Interviewer: The target is the small subunit of acetolactate synthase from Clostridia: MKLKKRCILAVLVRNEYGVVTRISGLFTRRGFNIDSFTGEETEDPRISRLTIVAKGDERELEQIKKQLEKLEDVIKVKELKPEFSISRELALIKVRSDAANRSDIIQIVNIFRAKIVDVNSRSLVIEITGEKRKIKAMLRLLKPFGIIEIVRTGLIALQRGNAGIIPGKLRGSVSCSKDLG

The starting binder is a nanobody: QVQLQESGGGLVQPGSSLRLSCAASGFTFHNYAMHWVRQAPGKGPEWVSIILGSGRITNYATSVKGRFSISRDNPSKTLYLQMNSLRPEDSAVYYCARILALDGADFGDIIYDYRGQGTQVTVSS

Modelled complex:
């Protein structure tokens, strides 16, 4: 029985015309479902980092990683394992509110360590950053008030520890635990 | 100082009802969401229910929805859990809690602000 899993891919690309289209097209033409596709410039504006969340079995995912590595503008591909990674998404949620229910909404915001970023006579906008599960849990509590709209950035992720995606950019890590394990 | 004291646990037969109470002191009770959490032997804590400060909004774990009812009386600073149609799998120590943060699916990662000593509920024939 083939078990499909969610995979987080970090992809460094040269910031060239059409690179995003070529990468997303590769997933589409190979029949992969893309759950999330985000991208932005790195600290070097000539290089962009993409975070791609897709589902597939182990063989399918290994195949796509190899094909991504063959693309001219792709500098690096790395799978980020959930147990060794930090991932986050930002959401903005507009919710109905009034004087009678505002305190309850503030309690929810505090429990999830979110922020109120806009206040109007009949609505609030809440900013939350976290894993998908955290955002979903907060939405479950907000639903009785009436969700007007939600926007999300999509997932971003970094591996844990001292290393970056580009090898050799470690900083003074004589006792780096990666070298020991 | 924040104090939470649970009561009302006991040994009951399957299908029975039981009402838990929690006396709160040392904070402005109506400003805080309150929770019930339970812990069976050899298992991690399981979130059961939330009630917001006003008492108007509640939510429940899937395992208890339809059988349990959370309520509060803000003038008396008391939190309640009415447990109906009790099953053996409901056996646990039940805690009244003020939770600092909830992370994870189904509120599985619980960070307590304050928690009481708990009250034992045992459901067996």
């Amino acid at each position: 029985m083939k078990l499909k899993k969610r995979c987080i891919l970090a992809v460094l690309v040269r910031n060239e015309y059409g690179v995003v289209t070529r990468i997303s097209g590769l997933f589409t033409r190979r029949g992969f479902n893309i759950d999330s596709f985000t991208g932005e410039e790195t600290e070097d504006p000539r290089i962009s980092r993409l975070t791609i969340v897709a589902k597939g079995d182990e063989r399918e995912l290994e195949q796509i990683k190899k094909q991504l590595e063959k693309l001219e503008d792709v500098i690096k591909v790395k799978e980020l394992k959930p147990e060794f990674s930090i991932s986050r998404e930002l959401a903005l949620i507009k919710v109905r509110s009034d004087a009678a229910n505002r305190s309850d909404i503030i309690q929810i915001v505090n429990i999830f360590r979110a922020k109120i970023v806009d206040v109007n006579s009949r609505s609030l906008v809440i900013e939350i950053t976290g894993e998908k599960r955290k955002i979903k849990a907060m939405l479950r509590l907000l639903k009785p008030f009436g969700i007007i709209e939600i926007v999300r950035t999509g997932l971003i992720a970094l591996q844990r520890g001292n290393a970056g995606i580009i090898p050799g950019k470690l900083r003074g890590s004589v006792s780096c635990s990666k070298d020991l394990g | 100082q924040v104090q939470l004291q649970e009561s009302g646990g006991g040994l009951v037969q399957p299908g029975s009802s039981l009402r838990l109470s929690c006396a709160a002191s040392g904070f402005t009770f109506h400003n805080y969401a309150m929770h019930w959490v339970r812990q069976a032997p050899g298992k991690g804590p399981e979130w059961v229910s939330i009630i917001l400060g006003s008492g108007r909004i509640t939510n429940y774990a899937t395992s208890v929805k339809g059988r349990f009812s959370i309520s509060r009386d803000n003038p008396s600073k008391t939190l309640y859990l009415q447990m109906n149609s009790l099953r053996p799998e409901d056996s646990a120590v039940y805690y009244c809690a003020r939770i600092l943060a909830l992370d994870g699916a189904d509120f599985g990662d619980i960070i307590y602000d304050y928690r009481g000593q708990g009250t034992q509920v045992t459901v067996s024939s």

Where do they meet?

Designer: On a mostly helical patch, where target Ile108, Ile111, Phe112, Leu141 and Phe145 offer hydrophobic surface among polar and charged residues. The nanobody's CDR2 loop lies against target Asp104, Ile108 and Leu141, CDR1 reaches target Gln107, and CDR3 covers target Ile111 to Arg113. Numbering is sequential along each chain, and residues are the binder's unless assigned to the target. Every structure and outcome here is computed rather than measured.

Interviewer: What does p.Leu52His/p.Asp106Gln do?

Designer: It ranks far lower than the start, which remains the incumbent. Leu52 in CDR2 rests against target Asp104 and Ile108, while Asp106 in CDR3 only grazes target Arg140. The variant has no reliable pose. Polar histidine may suit leucine's hydrophobic seat poorly, but either swap could be responsible.

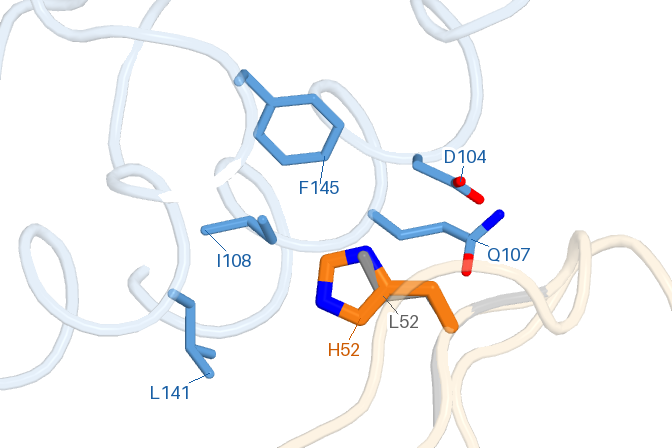
The p.Leu52His swap, laid onto the earlier pose, with the old side chain gray, the new one orange, and target Asp104, Ile108 and Leu141 blue. Each close-up shows one of several predicted models, with close polar atoms joined by dashes; a bond that most other predictions lack is treated as absent in the text.

Interviewer: And p.Ser54Lys/p.Leu100Asn?

Designer: That underperforms in silico. Ser54 in CDR2 hydrogen-bonds to target Asp104 through both backbone and side chain; Leu100 in CDR3 makes only marginal contact. Lysine could in principle pair with aspartate, but may be too long here. The variant's placement is too uncertain to tell.

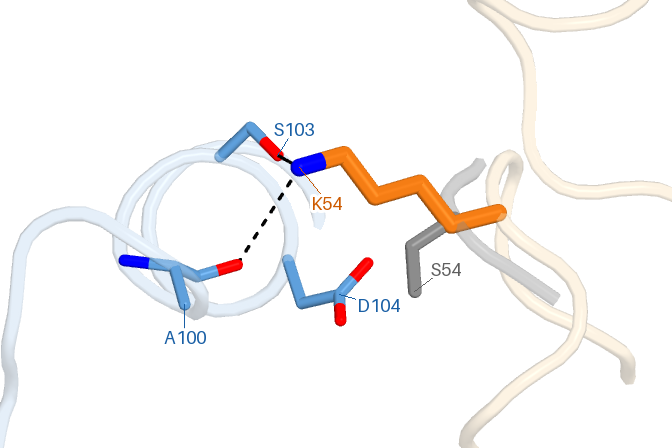
The p.Ser54Lys swap beside target Ala100, Ser103 and Asp104.

Interviewer: What about p.His30Gln/p.Asn31Leu in CDR1?

Designer: The ranking is about level, so the incumbent stays. Both positions skim target Gln107 before and after, and Leu31 also brushes target Ser103. Framework Tyr60 loses its backbone hydrogen bond to target Arg140, without evident cost.

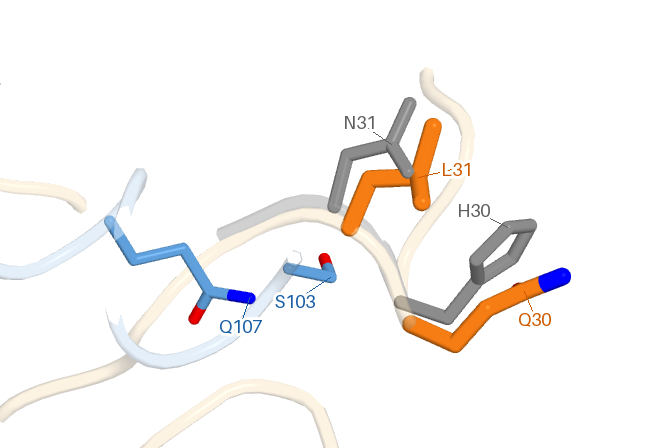
The p.His30Gln/p.Asn31Leu swaps near target Ser103 and Gln107.

Interviewer: How does p.Ala33His/p.Ile99Leu fare?

Designer: The modelled interaction gets much weaker. In the incumbent, the backbone of CDR1's Ala33 hydrogen-bonds to target Gln107, and CDR3's Ile99 lightly touches target Ile111. No dependable pose emerges afterward. Histidine's bulk or leucine's different branching might disturb the loops.

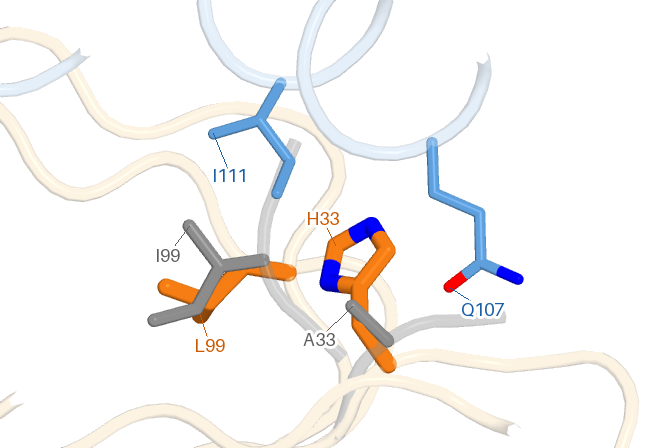
The p.Ala33His/p.Ile99Leu swaps with target Gln107 and Ile111.

Interviewer: And the trial with p.Gly53Asn/p.Phe107Ile?

Designer: It ranks far lower, and the binder cannot be placed confidently. Gly53 in CDR2 makes a backbone hydrogen bond to target Gln107, and Phe107 in CDR3 lies against target Phe112, Ala137 and Leu141. Asparagine may crowd a close backbone approach, or isoleucine may fail to cover what the ring covers.

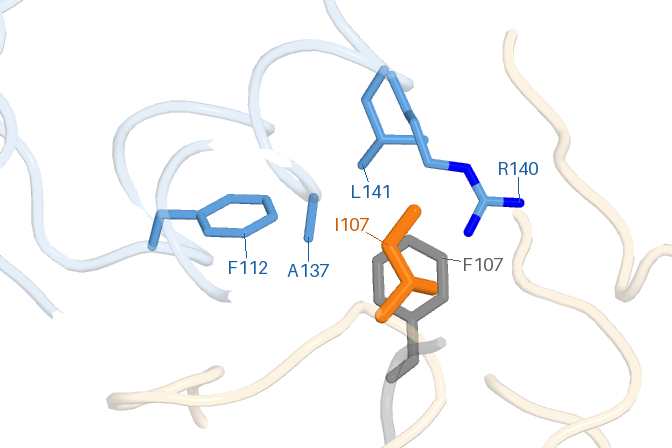
The p.Phe107Ile swap among target Phe112, Ala137, Arg140 and Leu141.

Interviewer: What does p.Asn31Leu do alone?

Designer: It roughly ties with the incumbent and is not kept. A glancing contact with target Gln107 becomes a backbone hydrogen bond, which needs no particular side chain.

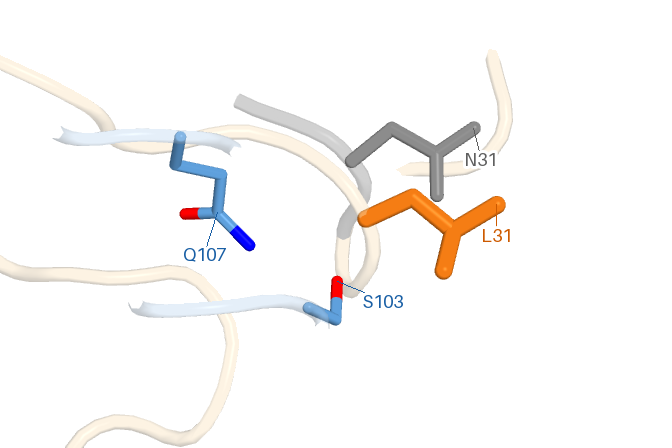
The p.Asn31Leu swap beside target Ser103 and Gln107.

Interviewer: And next door, p.Tyr32Leu?

Designer: The modelled interaction is essentially unchanged, so the start remains the incumbent. Either side chain only grazes target Gln107, suggesting the ring contributes little. Asp103 gains a salt bridge to target Arg113, with no net benefit.

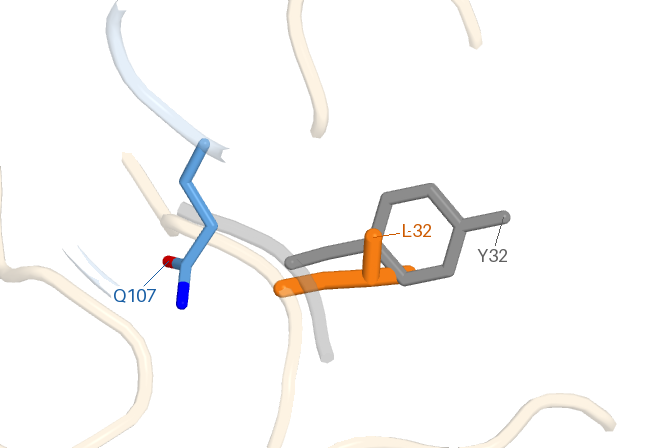
The p.Tyr32Leu swap near target Gln107.

Interviewer: What happens with p.Leu102Asp in CDR3?

Designer: It ranks about the same and is set aside. Leucine's packing against target Ile111 gives way to faint contact with target Arg113 and Lys134, and Tyr60 loses its bond to target Arg140. However, Ala101 gains backbone hydrogen bonds to target Ile111 and Arg113 and packing against target Phe112, which may compensate.

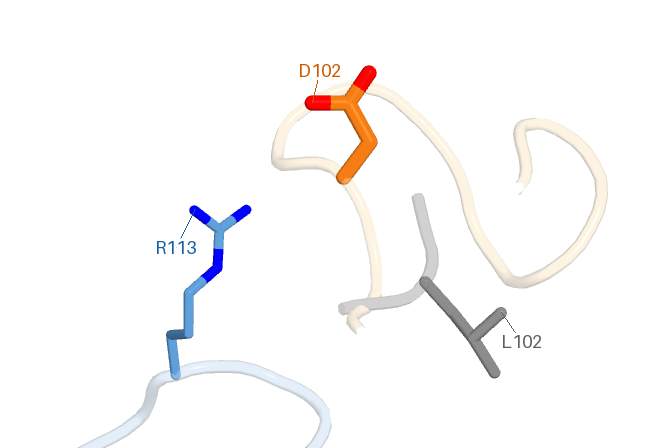
The p.Leu102Asp swap near target Arg113, with the old binder laid onto the new pose.

Interviewer: And p.Ala101Ser?

Designer: It outperforms the start in silico and becomes the incumbent. Serine keeps alanine's packing against target Arg113 and adds a hydrogen bond to it, so a small hydroxyl plausibly suits this polar spot. Elsewhere, Asp103 gains a salt bridge to that arginine and Ile57 meets target Asp104, while Ala33 and Ser54 lose their backbone bonds to the target. The benefit may reflect that wider adjustment.

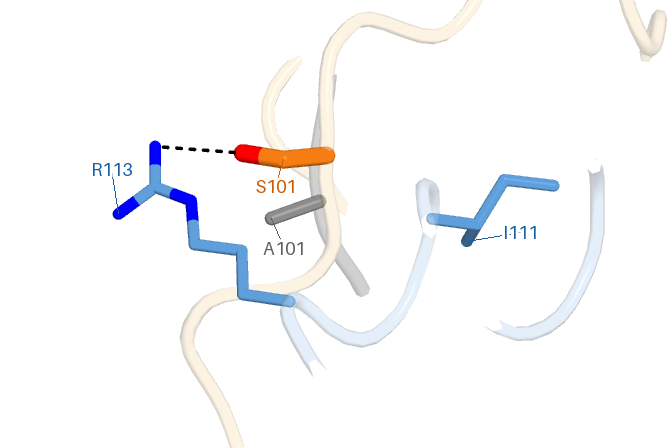
The p.Ala101Ser swap beside target Ile111 and Arg113.

Interviewer: On that background, what about p.Leu52His/p.Phe107Arg?

Designer: It underperforms heavily in silico, with no trustworthy pose. In the incumbent, Leu52 contacts target Asp104 and Ile108, and Phe107 contacts target Ala137, Arg140 and Leu141. Both swaps bring polarity to hydrophobic surface, and arginine might also repel target Arg140. Neither is tested alone.

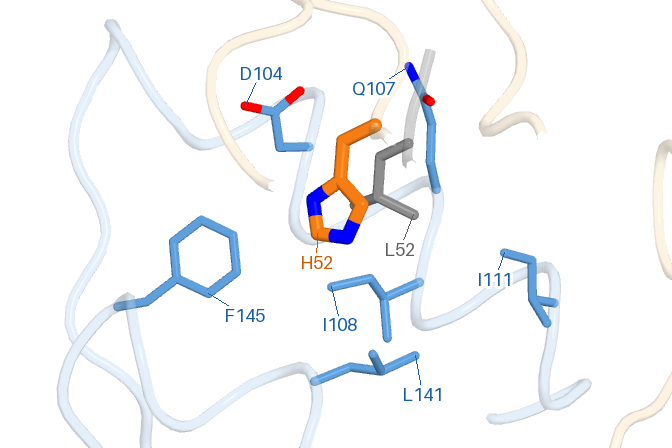
The p.Leu52His swap among target Asp104, Gln107, Ile108 and Ile111.

Interviewer: How about p.Ile99Leu/p.Leu102Asn?

Designer: That ranks far lower. Ile99 only skims target Ile111, but Leu102 now bonds to it backbone to backbone and nestles against both it and target Phe112. The variant's contacts cannot be reliably assigned. Lost packing could matter, yet aspartate at 102 is tolerated in the starting design, and both trials containing Leu99 fall sharply, so that swap is also suspect.

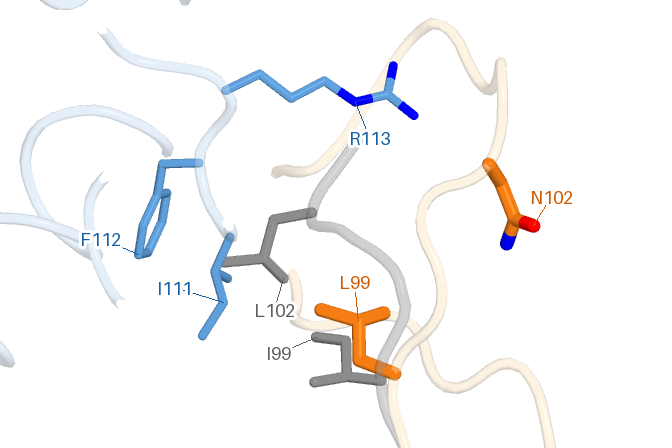
The p.Ile99Leu/p.Leu102Asn swaps, laid onto the earlier pose, with target Ile111, Phe112 and Arg113.

Interviewer: What does p.Ile57Val/p.Ile99Val give?

Designer: The modelled interaction gets stronger, and both swaps join the incumbent. Val57 in CDR2 keeps target Asp104 and Phe145 but lets go of target Pro144. Val99, though smaller, settles against target Ile111. Leu52 gains contact with target Gln107, while Ile50 loses target Leu141. Shorter side chains that retain beta branching may let the loops seat more closely, though the credit cannot be divided.

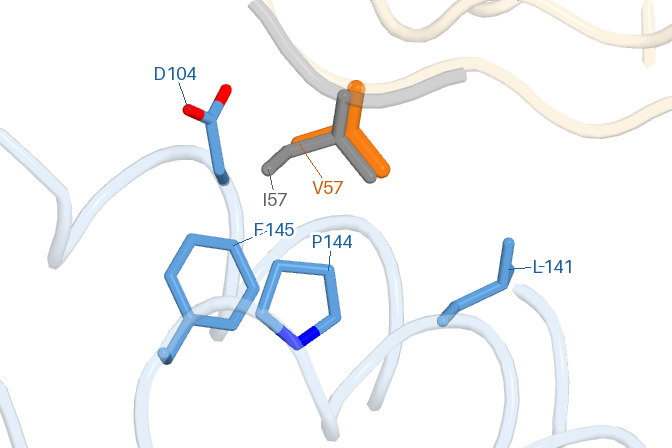
The p.Ile57Val swap among target Asp104, Leu141, Pro144 and Phe145.

Interviewer: And p.Arg56Gln/p.Val57Gly?

Designer: This pair ranks far below the incumbent and yields no convincing pose. Arg56 in CDR2 hydrogen-bonds to the backbone of target Ala100 and forms a salt bridge with target Asp104. Glutamine lacks that charge, while glycine removes the side chain lying against target Phe145 and may loosen the loop.

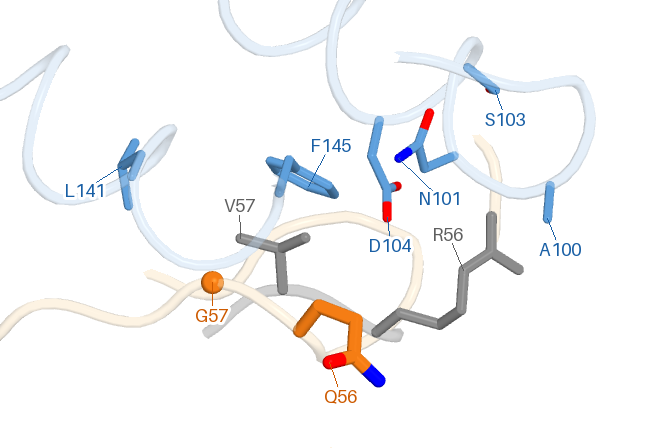
The p.Arg56Gln/p.Val57Gly swaps with target Ala100, Asp104 and Phe145.

Interviewer: What about p.Ala105Lys/p.Asp106Gly in CDR3?

Designer: It ranks higher and becomes the incumbent. The contacts do not explain why. Lys105 leans on target Arg133 as alanine does, but brings like charges together. Gly106 gives up aspartate's salt bridge to that arginine and only brushes the target. Glycine might relax the loop, but that is conjecture.

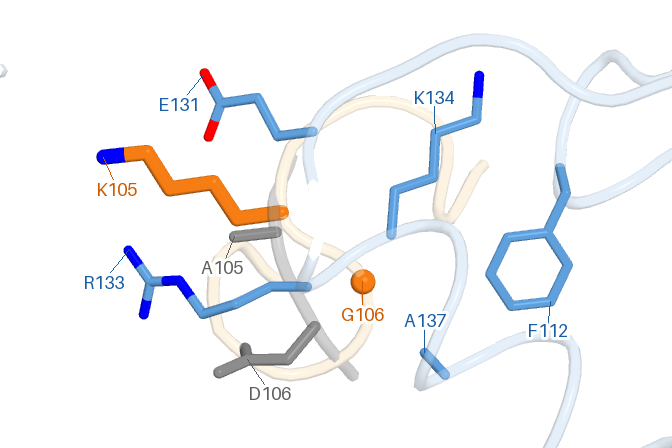
The p.Ala105Lys/p.Asp106Gly swaps near target Glu131, Arg133 and Lys134.

Interviewer: How does p.Arg56Asn/p.Lys105Ile compare?

Designer: The modelled interaction becomes far weaker. Asn56 scarcely reaches target Asp104, losing arginine's salt bridge and its bond to target Ala100. Ile105 leaves target Arg133 for faint contact with target Ala137 and Arg140. Tyr60 and Asp103 lose contacts too. Both trials replacing Arg56 drop steeply, suggesting its reach and charge matter, although each includes another swap.

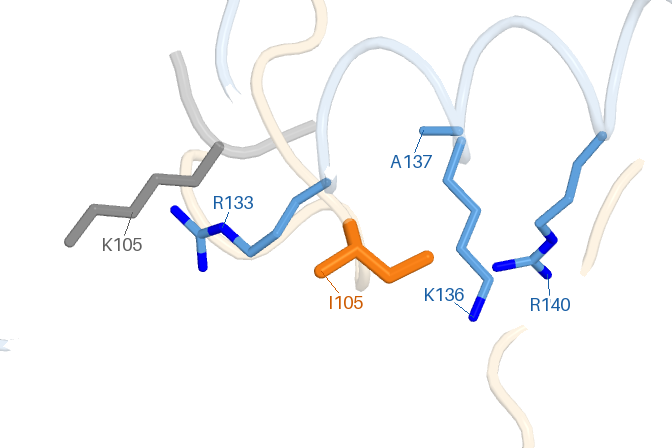
The p.Lys105Ile swap near target Arg133, Ala137 and Arg140, with the old binder laid onto the new pose.

Interviewer: And p.Asn31Ser/p.Asp103Trp?

Designer: It underperforms the incumbent in silico. Ser31 preserves the backbone hydrogen bond that Asn31 now makes to target Gln107. Trp103 in CDR3 still lies against target Arg113 but forfeits aspartate's salt bridge to target Lys134, the likelier cause of the decline.

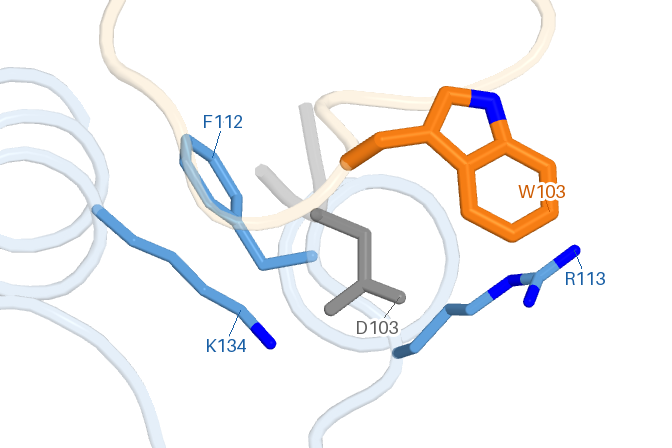
The p.Asp103Trp swap beside target Phe112, Arg113 and Lys134.

Interviewer: Which design leads overall?

Designer: The one carrying p.Ile57Val/p.Ile99Val/p.Ala101Ser/p.Ala105Lys/p.Asp106Gly. It ranks far higher than the start, with moderate confidence in its predicted interface: QVQLQESGGGLVQPGSSLRLSCAASGFTFHNYAMHWVRQAPGKGPEWVSIILGSGRVTNYATSVKGRFSISRDNPSKTLYLQMNSLRPEDSAVYYCARVLSLDGKGFGDIIYDYRGQGTQVTVSS

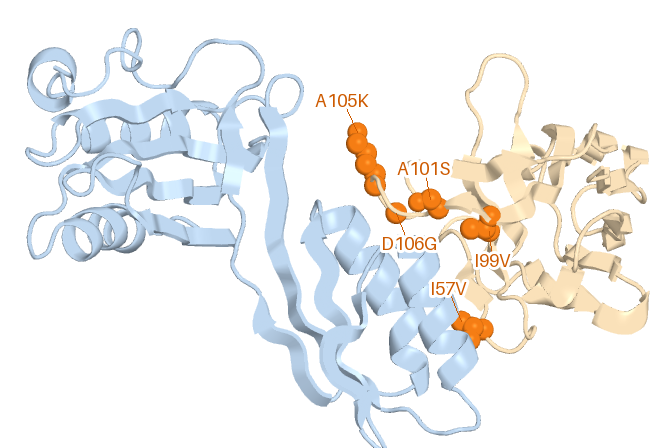
The final complex, with the target pale blue, the binder pale orange and the changed side chains as orange spheres.

Interviewer: So what does this target want from a binder?

Designer: The predictions favor hydrophobic contacts bordered by well-placed polar groups. In CDR2, that means Leu52 against target Ile108, Val57 against target Phe145, tiny Gly53 beside target Gln107, and Ser54's hydroxyl and Arg56's long, positive side chain at target Asp104.

In CDR3, they favor compact Val99 on target Ile111, small polar Ser101, acidic Asp103 near target Lys134, and aromatic Phe107 over target Ala137 and Leu141. Lys105 and Gly106 are favored as a pair. Leu102 adds packing but may be replaceable, and CDR1 positions 30 to 32 appear tolerant.

They disfavor polar replacements at 52, larger residues at 33, 53 and 54, leucine at 99, and losing the ring at 107 or the charges at 56 and 103. Those cautions all come from paired swaps, so each remains an inference.